# Shaping a minibinder for an archaeal peptidase A2 protein

The target was the peptidase A2 domain-containing protein from a Thermoprotei archaeon.

Target sequence: MESNRIRVIKGEYSYEEKPPVPIVPIRVYSPTKQRYIDIKAKIDTGFSGSLLLSLDNYLKLKLHLYEKSKVYGVFAGGYGIELRRSRGFIELNNTLILCDVYTSILAKRNILGRAILNRFKLILWLKNNIVEIHLI

Starting minibinder: MSLLEVFRRFKKRYGMPDSDALVIVSIVRKARAGQGLSADMVQLLRELAEKSKGNPELSALFKGLIKNPDKESLAAYLSKILKKVFASKN

Predicted complex (target, then binder):
Amino acid sequence: MESNRIRVIKGEYSYEEKPPVPIVPIRVYSPTKQRYIDIKAKIDTGFSGSLLLSLDNYLKLKLHLYEKSKVYGVFAGGYGIELRRSRGFIELNNTLILCDVYTSILAKRNILGRAILNRFKLILWLKNNIVEIHLI
Amino acid sequence: MSLLEVFRRFKKRYGMPDSDALVIVSIVRKARAGQGLSADMVQLLRELAEKSKGNPELSALFKGLIKNPDKESLAAYLSKILKKVFASKN
């Protein structure tokens, strides 16, 4: 079958932080799929969830209207914060993935975590500017 | 004044749900960064003003924000509102 889609999401390292951080473009849909945003998300295997959005992006998708039970996250460094949890879809190279979508009052960044990343082969290589998610 | 305290104080002062308070926190953060309201945010505020007709003080808050969308007027309006919210007896 000639149309077996082999999907690789290509990102890049961002030098806006030091040391540089791997980022990947993703499209995020609201639960009804009527709204979407295109964002760059930091790849962070230290985040145990699926997707954390900045508060602004969370509100833009109106995810505050589809919230599930709150979750209290504990990050490295010792302090728990209240994570708000909603639902949505991540589109990675034409594949829709239903997932929880998180935010907090303090969230200013978009973070893709290991609840998604663990499903795929991830290649991170700063020297050659390689950031790839293989959706096999 | 932390954004968490803004969240708590606006909820208490206006009797607003979490969802509305998150919108307020986003606006305060943008105003502190020298930004005005986006078109998306103005539209969301119109929806909130309509939803809150049964709470005149809350509706007036949202309508006041809509009337002050540029960075200078937003900062001025929020300064007045924050003074009221944080001066009130808890």
């Amino acid at each position: 079958m000639e149309s077996n889609r082999i999907r690789v999401i290509k990102g890049e390292y961002s030098y806006e932080e030091k040391p540089p951080v791997p980022i990947v473009p993703i499209r995020v849909y609201s639960p009804t799929k009527q709204r979407y945003i295109d964002i760059k998300a930091k790849i962070d295997t230290g985040f145990s969830g699926s997707l954390l959005l900045s508060l602004d992006n969370y509100l833009k998708l109106k995810l505050h209207l589809y919230e599930k039970s709150k979750v209290y996250g504990v990050f490295a460094g010792g302090y728990g914060i209240e994570l708000r949890r909603s639902r949505g879809f991540i589109e990675l190279n034409n594949t829709l993935i239903l997932c929880d979508v998180y935010t907090s009052i303090l969230a200013k960044r978009n973070i893709l975590g290991r609840a998604i990343l663990n499903r795929f082969k991830l290649i991170l290589w700063l020297k050659n500017n390689i950031v790839e998610i293989h959706l096999i | 004044m932390s954004l968490l305290e803004v969240f708590r104080r606006f909820k208490k002062r206006y009797g607003m749900p979490d969802s509305d308070a998150l919108v307020i926190v986003s606006i305060v953060r943008k105003a502190r960064a020298g930004q005005g309201l986006s078109a998306d945010m103005v539209q969301l505020l119109r929806e909130l003003a309509e939803k809150s007709k049964g709470n005149p003080e809350l509706s007036a808050l949202f309508k006041g924000l809509i009337k002050n969308p540029d960075k200078e007027s937003l900062a001025a309006y929020l300064s007045k509102i924050l003074k009221k919210v944080f001066a009130s007896k808890n």

Every structure and binding outcome here was predicted by computer, and none was measured in an assay.

## The binder's helices at target Lys62, Leu55 and Ile105

Round 1 tested tyrosine in place of the binder's Glu47, and the result was a large predicted loss of binding relative to the starting design, the first incumbent. Glu47, on helix 3, had formed a salt bridge with target Lys62. The variant could not be placed on the target with confidence, plausibly because a bulky, neutral ring was a poor substitute for that negative charge.

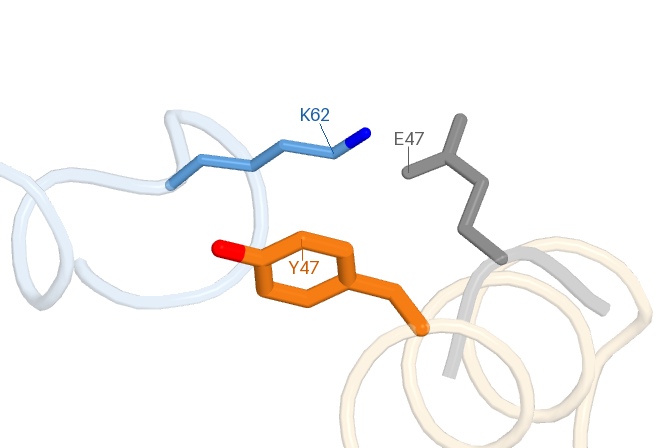
Tyrosine in place of Glu47 near target Lys62, with the old side chain gray, the new one orange and the target blue. Dashes in these pictures mark polar contacts in a single prediction; a bond that most other predictions lack is treated as absent in the text.

In round 2, the outcome of aspartate in place of Leu22 was a steep drop in predicted binding. This helix 2 leucine had rested against target Leu55 and Arg84, and without it no reliable binding arrangement emerged. An acid might seem a natural partner for arginine, but arginine also has a hydrocarbon stem, which leucine probably suited.

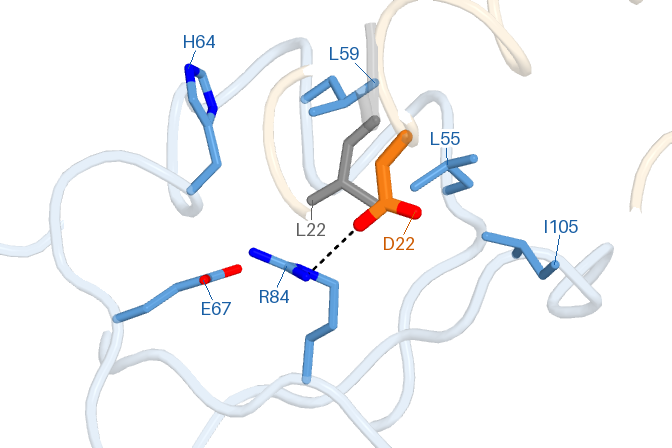
Aspartate in place of Leu22, with target residues including Leu55, Glu67 and Arg84.

Round 3 set methionine in place of Leu3 and glutamine in place of Leu22 against the incumbent: the variant was predicted to bind far more weakly. Leu3, on helix 1, had only grazed target Ile105, so the packing of Leu22 was the likelier casualty. With the mutations paired and the complex uncertain, neither could be blamed alone.

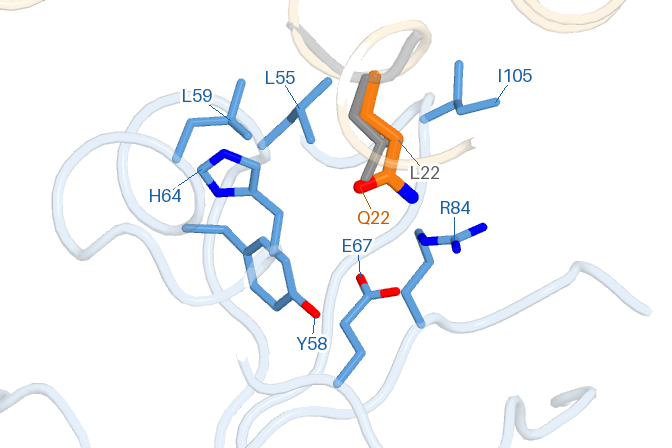
Glutamine in place of Leu22, overlaid on the earlier design's pose near target Leu55, Leu59 and Arg84.

The changes in round 4 were tyrosine in place of Phe7 and leucine in place of Val25, and the modelled hold on the target was much looser. Phe7, on helix 1, had leaned on target Ile105, while Val25, on helix 2, had brushed target Leu55 and Ile105. An added hydroxyl or a larger side chain may have disturbed this nonpolar patch, though there was no dependable structure to check.

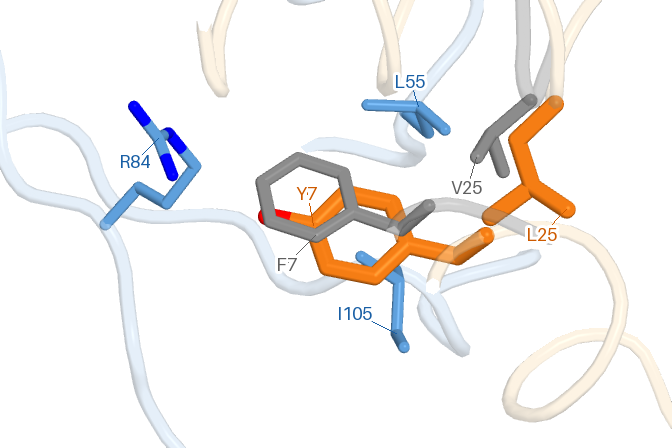
Tyrosine in place of Phe7 and leucine in place of Val25, with target Leu55, Arg84 and Ile105.

Round 5 examined glutamine in place of Leu4 together with glutamate in place of Gln43, and the result was a predicted gain over the incumbent. On helix 1, Leu4 had scarcely reached target Ile105, whereas Gln4 settled against target Leu106. Binder position 43, on helix 3, had no lasting contact before or after, although a negative charge may have suited the basic target residues facing that helix. Either mutation could have been responsible, and both were carried forward.

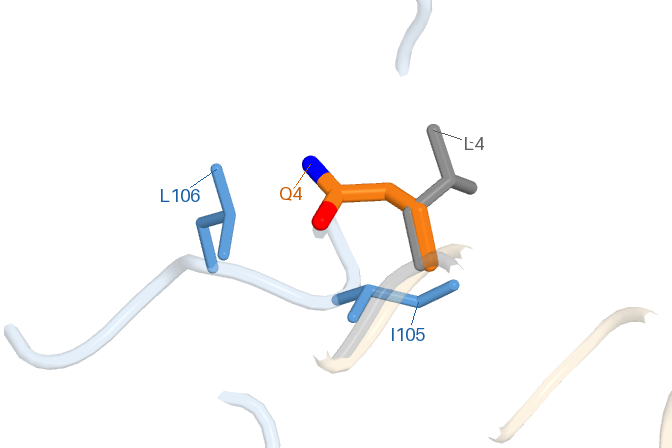
Glutamine in place of Leu4, with target Ile105 and Leu106.

The outcome of round 6, glutamine in place of Glu47, was a loss of predicted binding. The salt bridge to target Lys62 became a hydrogen bond. Glutamine has nearly the shape of glutamate but is neutral, so the comparison suggested that the charge itself mattered.

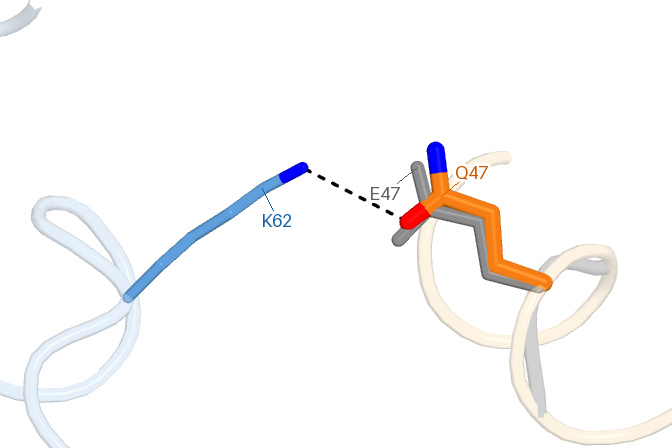
Glutamine in place of Glu47 beside target Lys62, with the old binder overlaid on the new pose.

## Helix 2 along target Asp56, Leu59 and Arg84

Round 7 compared arginine in place of Ser26 with the incumbent, and the variant was expected to bind much more weakly. The small serine had nestled against target Leu55 and hydrogen-bonded to target Asp56. Arginine could in principle pair with that aspartate, but no convincing complex formed, perhaps because it was too long for the space.

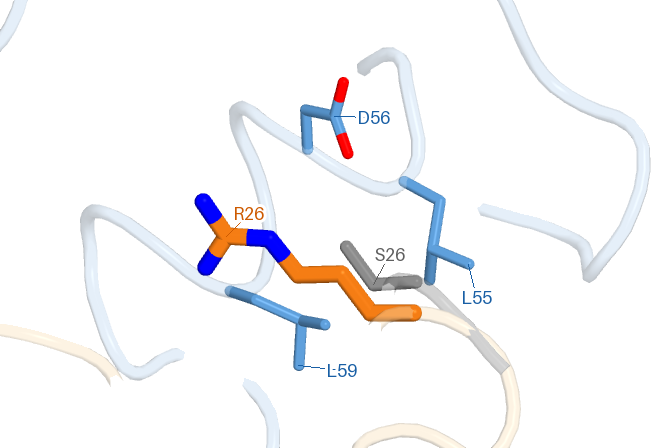
Arginine in place of Ser26, with target Leu55, Asp56 and Leu59.

Round 8 put phenylalanine in place of Leu22, and the computed grip loosened sharply. Leucine's fit against target Leu55 and Arg84 gave way to an uncertain placement. Since phenylalanine is also hydrophobic, the site appeared to select for size and shape as well.

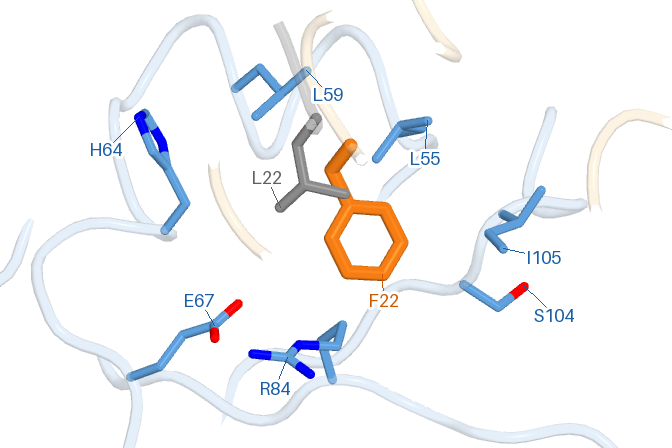
Phenylalanine in place of Leu22, among target residues including Leu55, His64 and Arg84.

Round 9 tested glutamine in place of Leu22 with serine in place of Asp40, and the result was a large predicted loss. Asp40, on helix 3, had made only glancing contact with target Lys60 in the incumbent. The variant had no trustworthy position on the target, and suspicion again fell on losing the leucine's packing, although glutamine was never tried there alone.

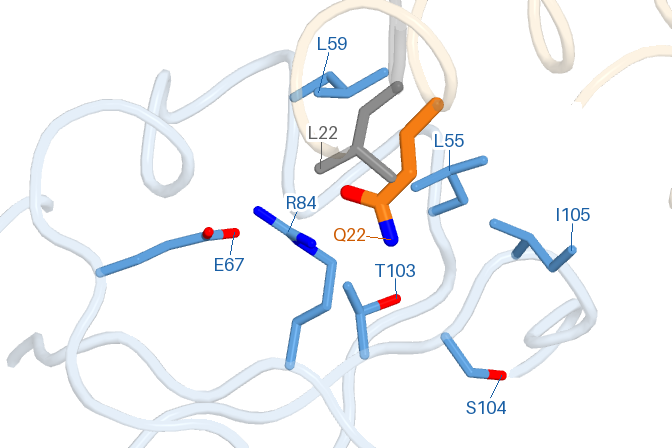
Glutamine in place of Leu22, with target residues including Leu55, Arg84 and Ile105.

In round 10, the outcome of tyrosine in place of Leu22 was a severe fall in modelled binding. No clear arrangement replaced the contacts with target Leu55 and Arg84. As with phenylalanine, a broad, rigid ring probably fitted poorly where the branched leucine had sat.

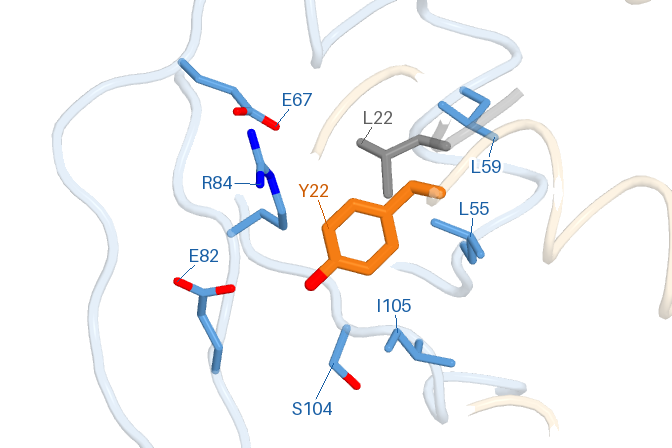
Tyrosine in place of Leu22, with target residues including Leu55, Glu82 and Arg84.

Round 11 weighed isoleucine in place of Asp18 and isoleucine in place of Val23 against the incumbent: predicted binding was far weaker. Asp18 had formed salt bridges with target Lys70 and Arg84, while Val23 had lightly touched target Leu59 and His64. Isoleucine cannot pair with a positive charge, which offered one explanation, but the complex was too uncertain to rule out crowding at binder position 23.

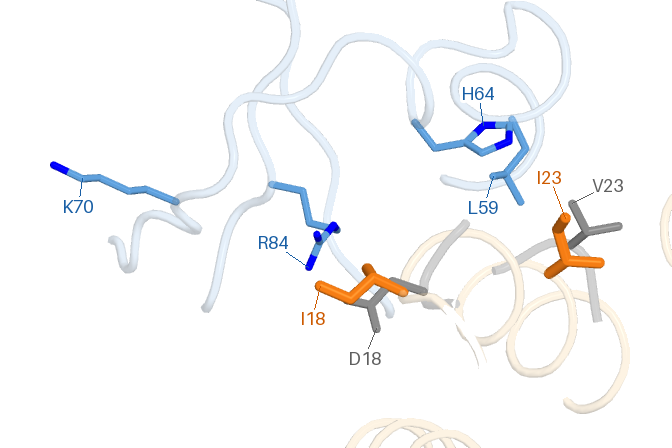
Isoleucine in place of both Asp18 and Val23, with target Leu59, His64, Lys70 and Arg84.

## Helices 1 and 2, from target Ile105 to His64

The change in round 12 was asparagine in place of Gln4, and the predicted hold was about the same. The shorter amide gave up the packing against target Leu106 and only skimmed target Ile105, suggesting that the contact seen in round 5 was dispensable. The incumbent kept Gln4.

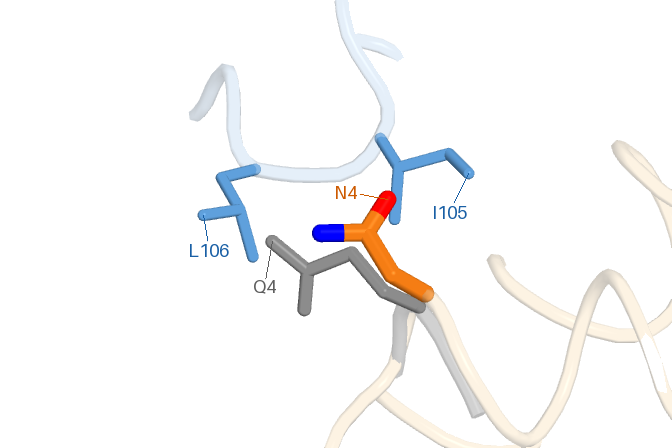
Asparagine in place of Gln4, with target Ile105 and Leu106.

Round 13 examined valine in place of Ile27, and the result was a large predicted gain. Neither side chain made steady contact with the target from this helix 2 position. Elsewhere, binder Gln4 gained packing against target Ile105 and binder Arg29 against target Leu55, while binder Phe7 lost its packing with target Ile105. Trimming one carbon may have let the helices settle differently, but the contacts did not explain the size of the gain. Val27 joined the incumbent.

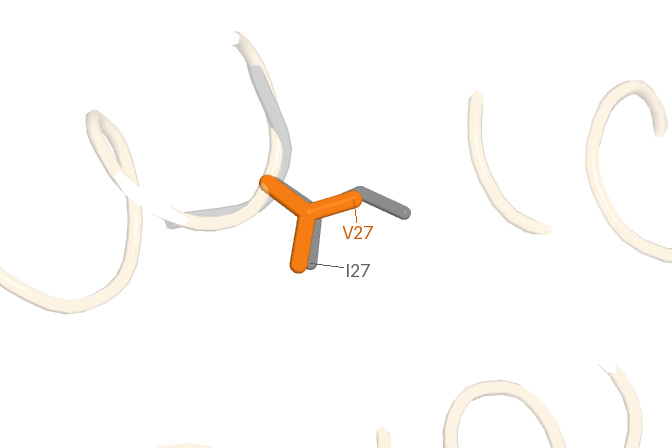
Valine in place of Ile27, with no target residue close enough to be drawn.

The outcome of round 14, phenylalanine in place of Val23, was a heavy loss of predicted binding. Valine had sat just within reach of target Leu59 and His64, and the variant found no credible fit. Light contact need not mean spare room, and the ring probably crowded the interface.

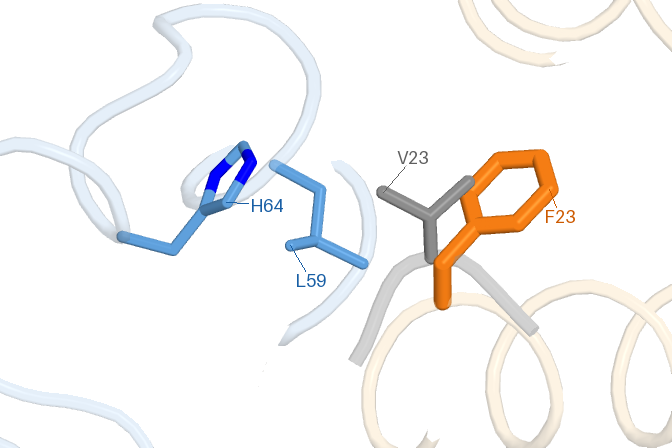
Phenylalanine in place of Val23, with target Leu59 and His64.

Round 15 compared serine in place of Lys30 and alanine in place of the binder's Ser59 with the incumbent, and the two designs were predicted to bind about equally. Serine gave up a salt bridge from helix 2 to target Asp56, while binder position 59, on helix 4, had no steady target contact either way. Salt bridges exposed to water often contribute little, which may have applied here. Neither mutation was kept.

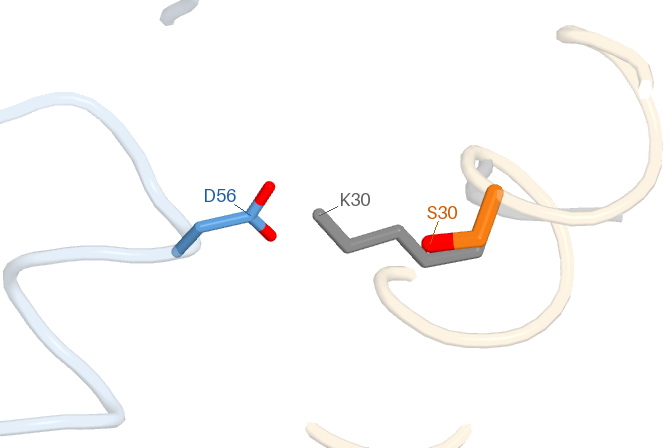
Serine in place of Lys30, with target Asp56.

## Helix 3 and the surface around target Lys62

Round 16 put aspartate in place of Glu47, leaving the modelled hold essentially unchanged. The shorter acid still formed the salt bridge with target Lys62, and packing against target Ile105 passed from binder Gln4 back to Phe7. Set beside the tyrosine and glutamine results, this suggested that charge mattered more than length. Glu47 stayed.

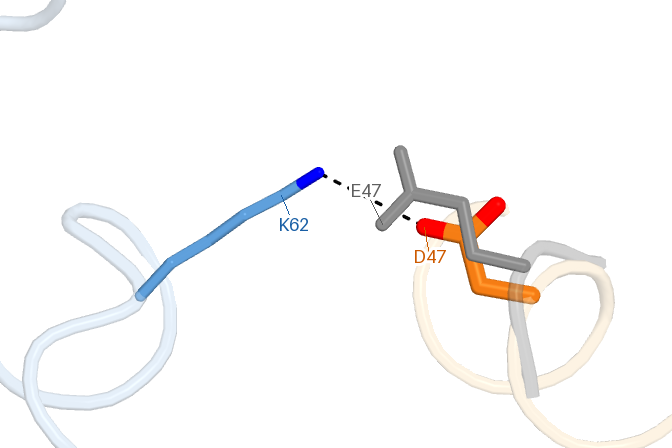
Aspartate in place of Glu47, with target Lys62.

Round 17 tested asparagine in place of Leu44, and the result was a predicted gain over the incumbent. Leucine had made only faint contact with target Leu59, Lys62 and His64. Asparagine hydrogen-bonded to the backbone of target Leu59 and to target Lys62, so a small amide seemed better matched to the polar groups there. Binder Glu43 also gained a salt bridge with target Lys62, and binder Phe7 packed against target Ile105 again. In exchange, binder Ser26 lost its hydrogen bond to target Asp56, and binder Asp40 lost a salt bridge with target Lys60. Asn44 was carried forward.

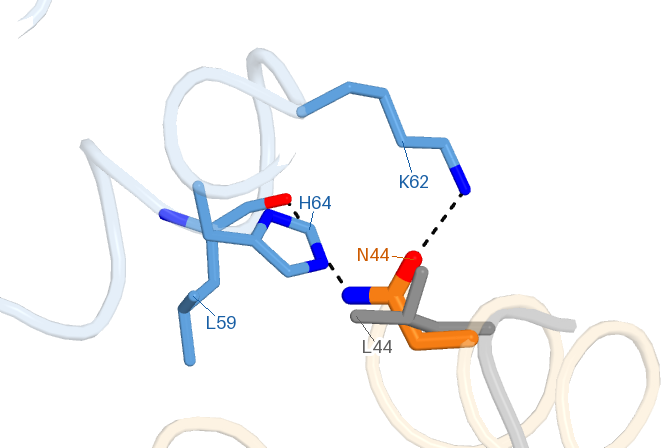
Asparagine in place of Leu44, with target Leu59, Lys62 and His64.

## Positions on helices 2 and 1

In round 18, the outcome of alanine in place of Asp20 was no real change in predicted binding. Neither residue engaged the target steadily from this spot on helix 2, so the acid apparently had no important pairing to lose. The incumbent stood.

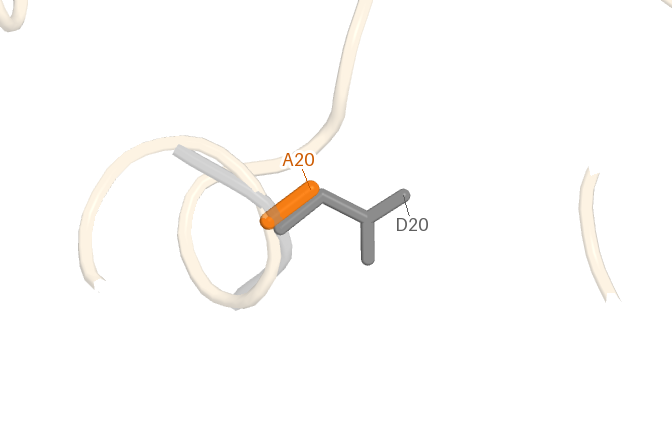
Alanine in place of Asp20, with no target residue near enough to appear.

Round 19 set aspartate in place of Gln4 against the incumbent, and computed binding was about equal. Both side chains merely brushed target Ile105. Like the asparagine result, this suggested a position tolerant of different polar residues, and Gln4 was retained.

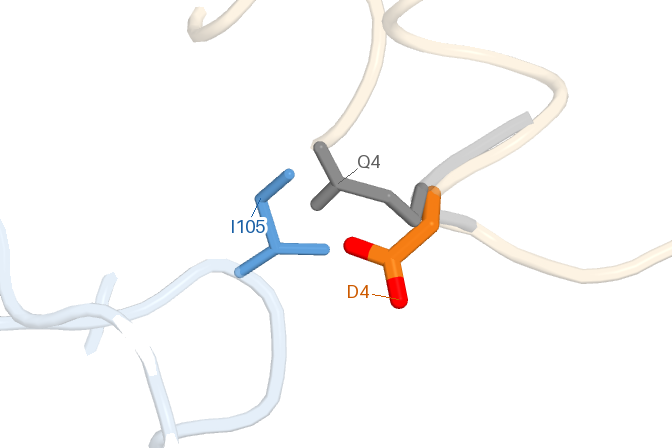
Aspartate in place of Gln4, with target Ile105.

## The interface as a whole

The best design was the incumbent from round 17, with glutamine in place of Leu4, valine in place of Ile27, glutamate in place of Gln43 and asparagine in place of Leu44. It was predicted to bind far better than the starting design, with a confidently modelled interface.

Final sequence: MSLQEVFRRFKKRYGMPDSDALVIVSVVRKARAGQGLSADMVENLRELAEKSKGNPELSALFKGLIKNPDKESLAAYLSKILKKVFASKN

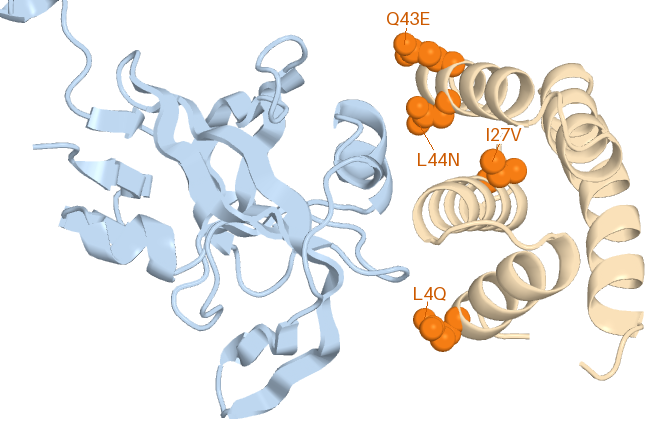
The whole final complex, with the target pale blue, the binder pale orange and the side chains that differ from the start as orange spheres.

The predictions favored a binder with closely fitted nonpolar side chains. Leucine was the choice at binder position 22, lying against target Arg84, and every variant with a charged, polar or aromatic replacement fared far worse. In the best design, binder Leu3, Phe7 and Val25 gathered around target Ile105, with Leu3 also reaching target Leu106. Binder Ser19 rested on target His64, while binder Arg29 lay against target Leu55 and hydrogen-bonded to the backbone of target Ile105 and Ala107.

Around that packing, the predictions favored acids opposite the target's basic residues. Binder Asp18 paired with target Arg84, binder Glu43 with target Arg35 and Lys62, and binder Asp40 sat against target Lys60. Target Lys62 was best served by either acid at binder position 47 and a hydrogen-bonding asparagine at position 44. Away from direct contact, valine was preferred to isoleucine at binder position 27.

The changes to avoid, on these predictions, were replacing the binder's Leu22, neutralizing its Glu47, and putting bulky side chains where its small Val23 and Ser26 faced the target.